# A nanobody against a Thalassospira Immunity protein 63 domain-containing protein

The target was an Immunity protein 63 domain-containing protein from Thalassospira.

Target sequence: MGTSIKEIQLLVFQLGDKIDAPHNSTRIFDSSPQNGKPHLEIKGEEFHYICEERGLVICKNKTNNIDELLYWIFQDISFEMALDYEYKNRIKNQDSRIILFSKQLEILQKISEKWKLKRQHEINEILKFNPFK

Starting nanobody, numbered sequentially along the chain: QVQLQESGGGLVQAGGSLRLSCAVSGSDFIIYLMGWYRQAPGKQREFVASIRRDGGTVYRDSVKGRFTISRDNAKNTVYLQMNSLKPEDTAVYYCNARGSKSWSLVGSEDYWGQGTQVTVSS

Co-folded model of the target and the binder:
Amino acid sequence: MGTSIKEIQLLVFQLGDKIDAPHNSTRIFDSSPQNGKPHLEIKGEEFHYICEERGLVICKNKTNNIDELLYWIFQDISFEMALDYEYKNRIKNQDSRIILFSKQLEILQKISEKWKLKRQHEINEILKFNPFK
Amino acid sequence: QVQLQESGGGLVQAGGSLRLSCAVSGSDFIIYLMGWYRQAPGKQREFVASIRRDGGTVYRDSVKGRFTISRDNAKNTVYLQMNSLKPEDTAVYYCNARGSKSWSLVGSEDYWGQGTQVTVSS
Repeated sequence: MGTSIKEIQLLVFQLGDKIDAPHNSTRIFDSSPQNGKPHLEIKGEEFHYICEERGLVICKNKTNNIDELLYWIFQDISFEMALDYEYKNRIKNQDSRIILFSKQLEILQKISEKWKLKRQHEINEILKFNPFK
Repeated sequence: QVQLQESGGGLVQAGGSLRLSCAVSGSDFIIYLMGWYRQAPGKQREFVASIRRDGGTVYRDSVKGRFTISRDNAKNTVYLQMNSLKPEDTAVYYCNARGSKSWSLVGSEDYWGQGTQVTVSS
């Protein structure tokens, strides 16, 4: 018996409250809104996390691990929150990714040390090839 | 390259309205966030309003209820409806778009317009 989208939605609302996520940002779509925002399809025990725009699949990730799915969801939510934060608190002549990445990690730490460390590792890999300017 | 073109600025009396537009052209970039900043003479550029692809908005407190940001994703255009304008709103208004070649936001970049002057006389 697999996990339903409704059950995932309730868990995402619960976790989103811990980070004060805008309620609209925590909505899980079960069909594509066609604006790059991901939607979730459940096929048996697999979670398919798909983003589309103008009829094209931009990204597609699949897993049978609910923790990995929740990471993708909250990586997106935390990034959106961090993007809004950086945009409002921009520092002139500073690489905007400094505030953006720092805020995203701060947000993730409030709900999962594991997810924060995973994102930190991903950020370190990004910076290896695209250092701060 | 991504180019931003602002329009709609001008001179208006206090209490009046203006509508700014900013069109984004020239790239296959995914534009995640669009918005407006403003800069008055001798002051730092400050945030005014932003709108995400999904329609989520953020406003500077001093413009809430007076300014409305919207976007047309098909045209890659953002609008700022400015009502009940005050002399304190006088500034050059700059459009900003933040985008990337991929949804993963790797290499996310900012793009700026050249600005449009808004002058509110008392």

All structures and binding effects described here were computed, and experiments might show otherwise.

## The CDR3 loop and the flank of CDR2

The first mutant carried leucine in place of Trp103, a CDR3 residue that lay against the target's Gly36, Lys37, Pro38, Cys51 and Cys59. Bearing this replacement, the binder was predicted to bind about as strongly as before, and the starting design remained the parent sequence. Leucine left that patch and only grazed the target's Phe79, suggesting that the large ring contributed less than its contacts implied.

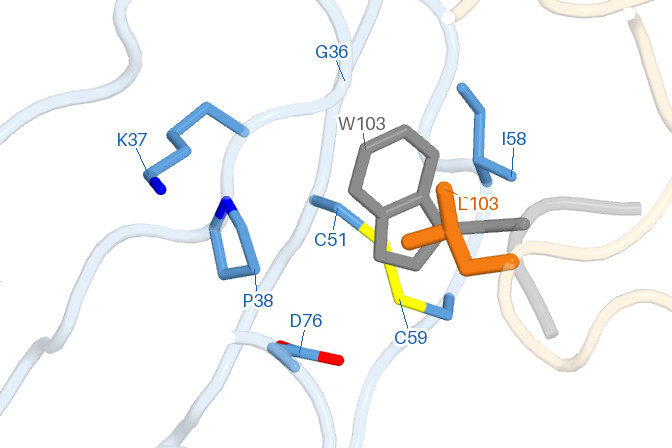
Leucine (orange) in place of Trp103 (gray), with target residues in blue, including Lys37, Pro38, Cys51 and Cys59. The close-ups each come from a single predicted structure, whose polar contacts are dashed; the discussion ignores those that don't recur across predictions.

Phenylalanine in place of Tyr59 removed a hydroxyl from a CDR2 residue that just brushed the target's Lys88. Incorporating it made little difference to predicted affinity, and it was not kept. Phenylalanine found no lasting partner, as might be expected at the rim, although the binder's Trp103 gained contact with the target's Tyr49.

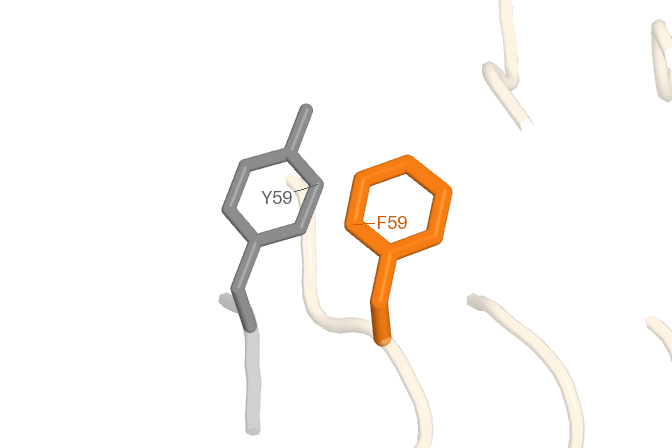
Phenylalanine in place of Tyr59, with no target residue near enough to be drawn.

## The target helix around Asp84 and Tyr87

Lysine in place of Arg52 altered a CDR2 side chain that formed a salt bridge with the target's Asp84. This replacement was expected to lower affinity sharply. No reliable bound arrangement emerged. Since the charge was conserved, arginine's reach and its flat, hydrogen-bonding guanidinium group probably mattered.

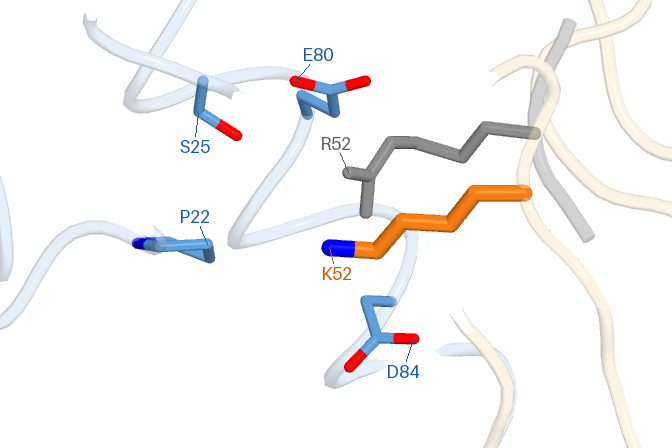
Lysine in place of Arg52, with the target's Pro22, Ser25, Glu80 and Asp84.

Isoleucine in place of Asn96 changed the base of CDR3, where asparagine rested against the target's Tyr87 and hydrogen-bonded to it through both backbone and side chain. In this mutant, the modelled interaction was greatly weakened. Its contacts could not be assigned, but a branched hydrocarbon cannot reproduce an amide's hydrogen bonding, which may explain the loss.

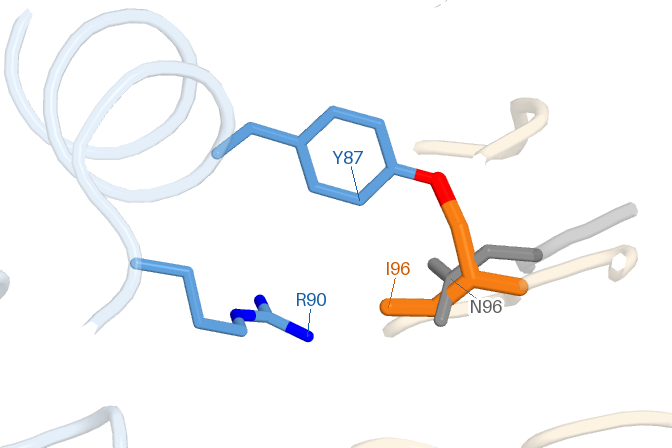
Isoleucine in place of Asn96, with the target's Tyr87 and Arg90.

The next mutant combined leucine in place of Asp54, which sat near the like-charged Glu80 of the target, with serine in place of Asn96, a partner of the target's Tyr87. Predicted binding fell steeply. The binder had no well-defined placement, and any relief of repulsion was apparently outweighed, though neither replacement could be blamed alone.

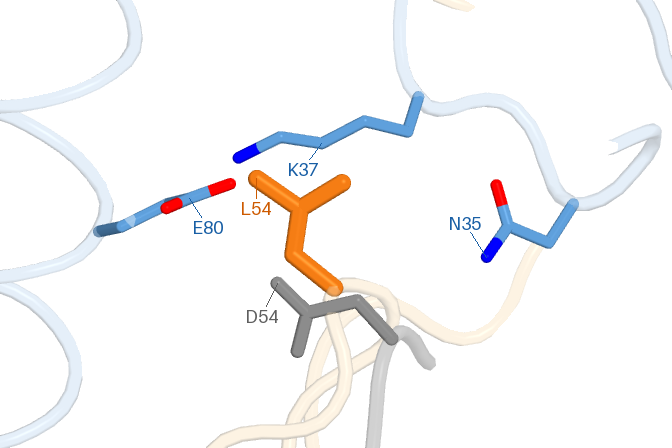
Leucine in place of Asp54, overlaid on the parent's pose, with the target's Asn35, Lys37 and Glu80.

Glutamate in place of Asp54 lengthened the CDR2 acid near the target's Glu80. Bearing it, the binder was predicted to bind less strongly than the parent sequence. The geometry was uncertain, but the longer side chain may have brought the negative charges closer together.

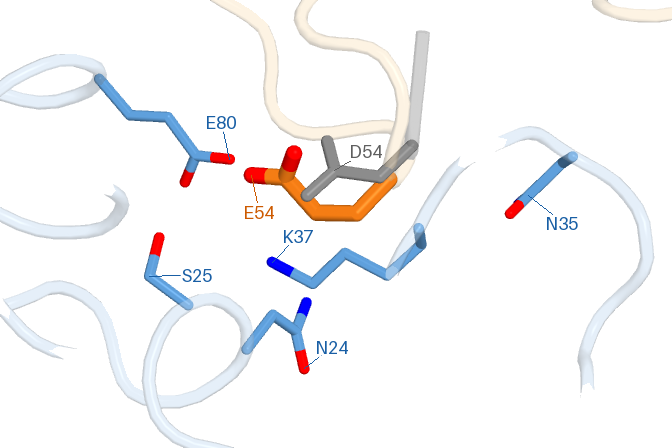
Glutamate in place of Asp54, with target residues including Asn35, Lys37 and Glu80.

Aspartate in place of Gly35, in CDR1, came with glycine in place of Asn96; both original residues hydrogen-bonded to the target's Tyr87. Incorporating the pair reduced predicted affinity. No dependable complex resulted. Crowding a charge against the tyrosine or removing the amide could each have been responsible.

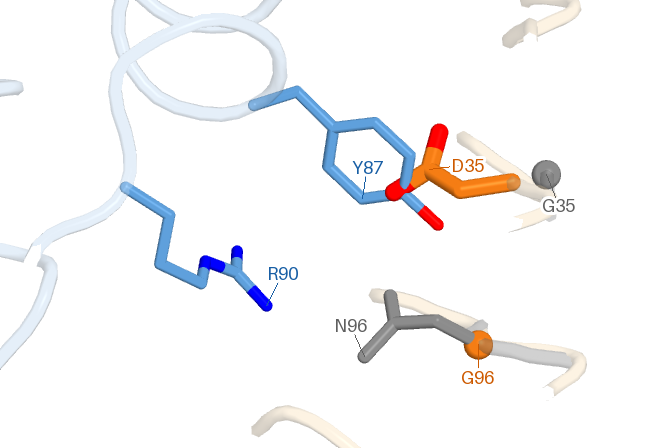
Aspartate in place of Gly35 and glycine in place of Asn96, overlaid on the parent's pose, with the target's Tyr87 and Arg90.

Threonine in place of Asn96 exchanged the amide facing the target's Tyr87 for a hydroxyl-bearing side chain. This replacement was expected to lower affinity. The new contacts were unresolved, but the loss was milder than with isoleucine, suggesting that a small polar group partly substituted for asparagine without matching its geometry.

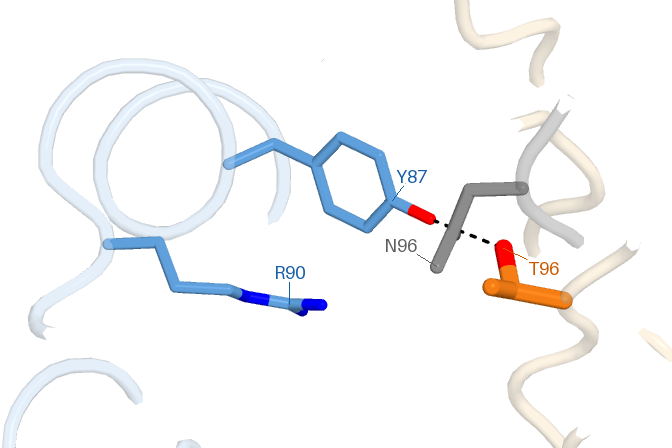
Threonine in place of Asn96, with the target's Tyr87 and Arg90.

## The target loop and strand around Lys37 and Glu53

Tyrosine in place of Leu33 was paired with tyrosine in place of Trp103. The CDR1 leucine had touched the target's Leu83 and Tyr87, and the tryptophan had covered the patch around its Pro38. In this mutant, the computed interaction was weakened. No trustworthy structure showed why. Since position 103 had tolerated leucine, crowding at 33 was plausible but unproven.

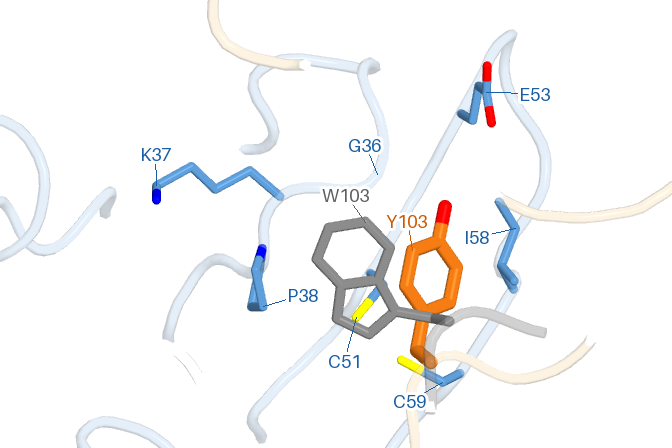
Tyrosine in place of Trp103, with target residues including Lys37, Pro38, Cys51 and Cys59.

Tyrosine in place of Asp54, near the target's Glu80, accompanied leucine in place of Trp103, beside its Lys37 and Pro38. Predicted binding dropped far below that of the parent sequence. The binder could not be placed reliably. Because the leucine alone had been neutral, the cause probably lay in the tyrosine or in the combination.

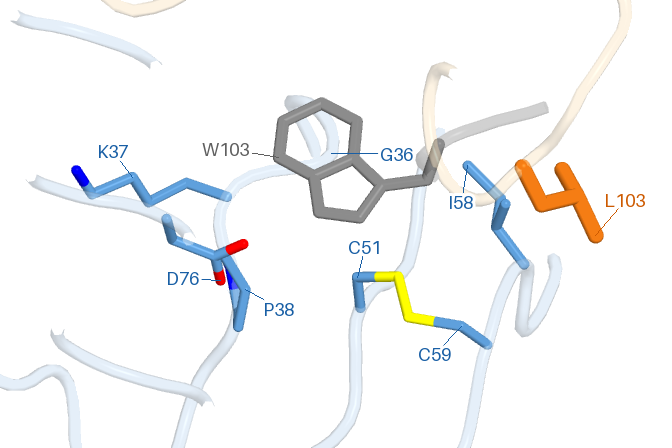
Leucine in place of Trp103, overlaid on the parent's pose, with target residues including Lys37, Pro38 and Cys59.

Aspartate in place of Arg53 reversed a CDR2 charge. The arginine had formed a salt bridge with the target's Glu53 and a hydrogen bond to the backbone of its Asn35. Bearing aspartate, the binder was predicted to bind more strongly, and this mutant became the parent sequence.

The new acid paired with the target's Lys37, and the binder shifted. Its Asp28 made a backbone hydrogen bond with the target's Arg54, its Phe29 and Ile30 engaged the target's Glu53, and its Asp54 moved clear of the target's Glu80. The gain probably reflected this resettling as well as the new salt bridge.

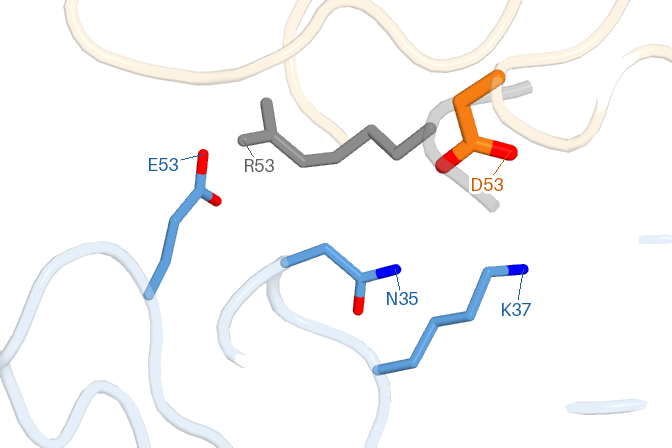
Aspartate in place of Arg53, with the target's Asn35, Lys37 and Glu53.

## The helical face from Phe79 to Tyr87

Aspartate in place of Asn96, the partner of the target's Tyr87, was combined with tryptophan in place of Arg98. That CDR3 arginine lay against the target's Leu83 and Tyr87, paired with its Glu86 and hydrogen-bonded to its Ser96, though close to its positive Arg90. Incorporating both greatly reduced predicted affinity. No clear binding mode remained; the added acid, the lost salt bridge or the bulky ring could have contributed.

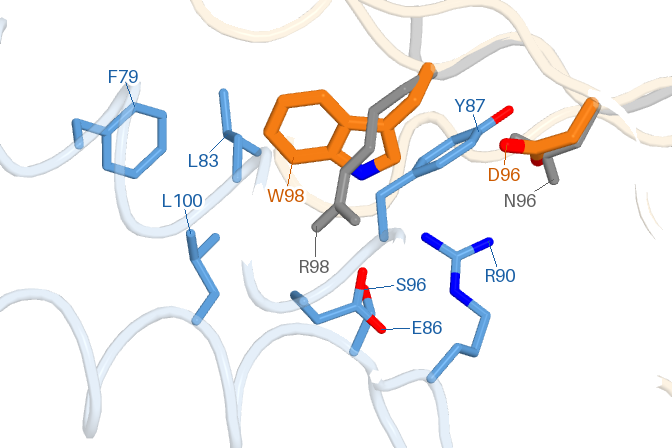
Aspartate in place of Asn96 and tryptophan in place of Arg98, overlaid on the parent's pose, with target residues including Leu83, Glu86 and Tyr87.

Tyrosine in place of Lys101 changed a CDR3 residue that only skimmed the target's Phe79 and Glu80. This replacement was expected to lower affinity. The ring settled against both residues and the target's Asp76, while the binder's Asp28 traded its backbone hydrogen bond with the target's Arg54 for a salt bridge. These contacts did not explain the decline, although losing a positive charge near acidic residues might.

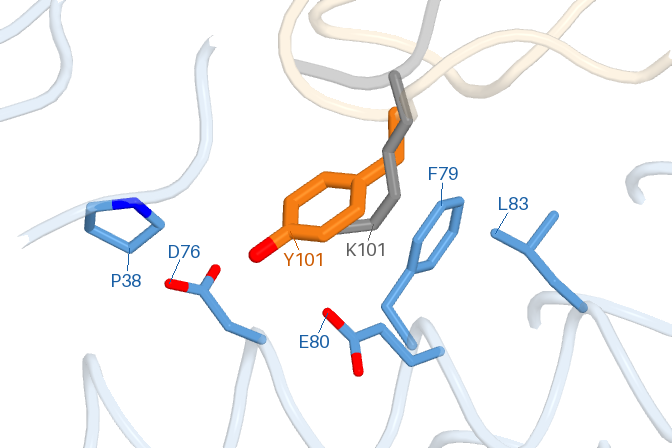
Tyrosine in place of Lys101, with target residues including Asp76, Phe79 and Glu80.

Alanine in place of Leu33 trimmed the side chain resting on the target's Leu83 and Tyr87. In this mutant, the modelled interaction was strengthened, and alanine joined Asp53 in the parent sequence.

Alanine scarcely reached either residue, and the binder shifted again. Its Tyr37 hydrogen-bonded to the target's Arg90, and its Arg52 met the target's Glu80. The CDR1 contacts gained with Asp53 were lost, although the binder's Ile30 now leaned on the target's Glu53. A smaller side chain may have let the surrounding surfaces fit better, consistent with the decline of the mutant containing Tyr33.

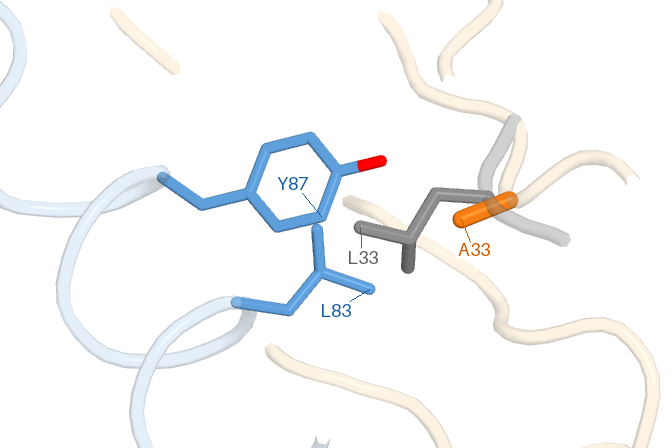
Alanine in place of Leu33, with the earlier binder overlaid on the new pose beside the target's Leu83 and Tyr87.

Histidine in place of Arg98 shortened a residue that touched the target's Leu83 and Tyr87 and paired with its Glu86, near its Arg90. Predicted binding went down. Histidine kept the packing but not the salt bridge, and the binder's Asp61 lost its bridge to the target's Lys88. The binder's Tyr37 switched its hydrogen bond from the target's Arg90 to the backbone of Tyr87, a residue to which the binder's Asn96 also bonded again. These bonds apparently could not offset the lost charge pairs.

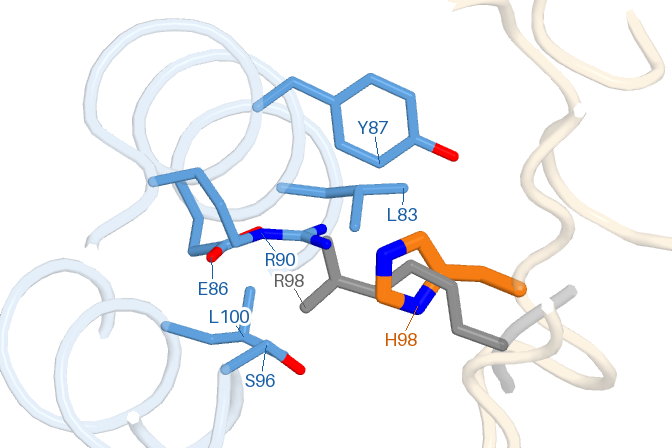
Histidine in place of Arg98, with target residues including Leu83, Glu86, Tyr87 and Arg90.

Proline in place of Ser50 came with isoleucine in place of Arg52. The serine had touched the target's Tyr87, while the arginine lay along its Glu80 and Leu83 and paired with its Asp84. Bearing both, the binder was predicted to bind far less strongly. Its position was uncertain. Isoleucine could not form the salt bridge, and proline may have distorted the CDR2 strand.

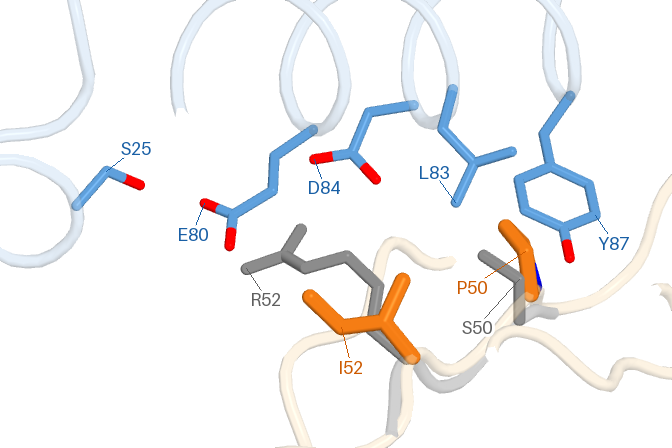
Proline in place of Ser50 and isoleucine in place of Arg52, overlaid on the parent's pose, with target residues including Glu80, Asp84 and Tyr87.

## CDR3 and the surface around Phe79 and Arg97

Glycine in place of Ser102 was combined with tyrosine in place of Gly107. The serine had hydrogen-bonded to the target's Gln75 and touched its Phe79, whereas Gly107 hardly reached the target's Arg97 and Asn130. Incorporating the pair greatly boosted predicted affinity, and both were kept.

Tyrosine nestled among the target's Phe79, Arg97, Leu100, Phe101 and Ile126, with backbone hydrogen bonds to Arg97 and Asn130. The new glycine made a backbone hydrogen bond with the target's Arg119, and the binder's Leu105 and Glu109 met the target's Glu125 and Asp95, respectively. Filling a largely hydrophobic pocket plausibly helped, as might a more flexible loop, but neither replacement was tested alone.

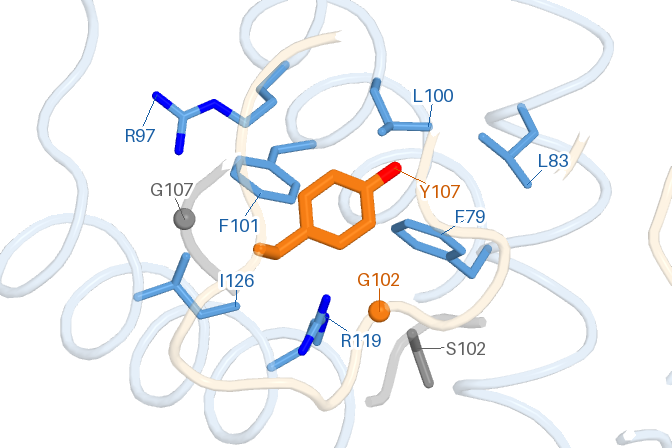
Glycine in place of Ser102 and tyrosine in place of Gly107, with the earlier binder overlaid on the new pose near the target's Phe79, Leu100, Phe101, Arg119 and Ile126.

## The whole interface

The best design carried Ala33, Asp53, Gly102 and Tyr107, and was predicted to bind far more strongly than the starting nanobody.

Final sequence: QVQLQESGGGLVQAGGSLRLSCAVSGSDFIIYAMGWYRQAPGKQREFVASIRDDGGTVYRDSVKGRFTISRDNAKNTVYLQMNSLKPEDTAVYYCNARGSKGWSLVYSEDYWGQGTQVTVSS

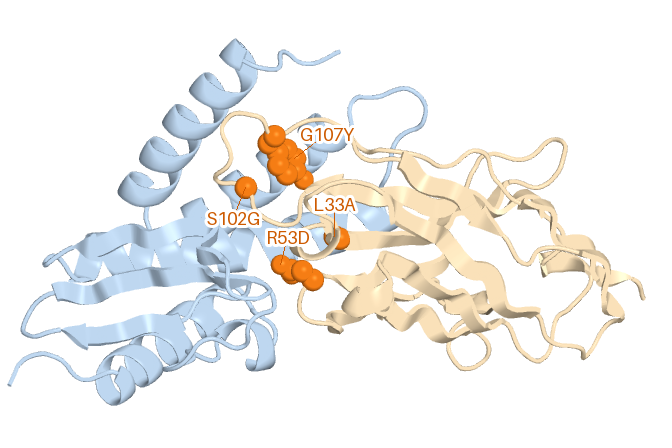
The final complex, with the target pale blue, the binder pale orange and side chains that differ from the start as orange spheres.

The predictions favored a binder that surrounded the target's Tyr87 with Tyr37, Phe47 and Ser50, and met the target's Asp84 and Glu86 with arginines at 52 and 98. They also favored a small side chain at 33, an acid at 53, and an aromatic Tyr107 together with Gly102. Aspartate remained the preferred residue at binder position 54; in the final complex it, rather than Asp53, paired with the target's Lys37, despite again lying near Glu80.

The predictions argued against shortening either arginine, exchanging the binder's Lys101 for tyrosine or, less certainly, adding bulk at 33. Every mutant lacking Asn96 also fared worse, although that residue was not among the final contacts. Binder positions 59 and 103 were more forgiving, accepting phenylalanine and leucine, respectively, with little predicted change.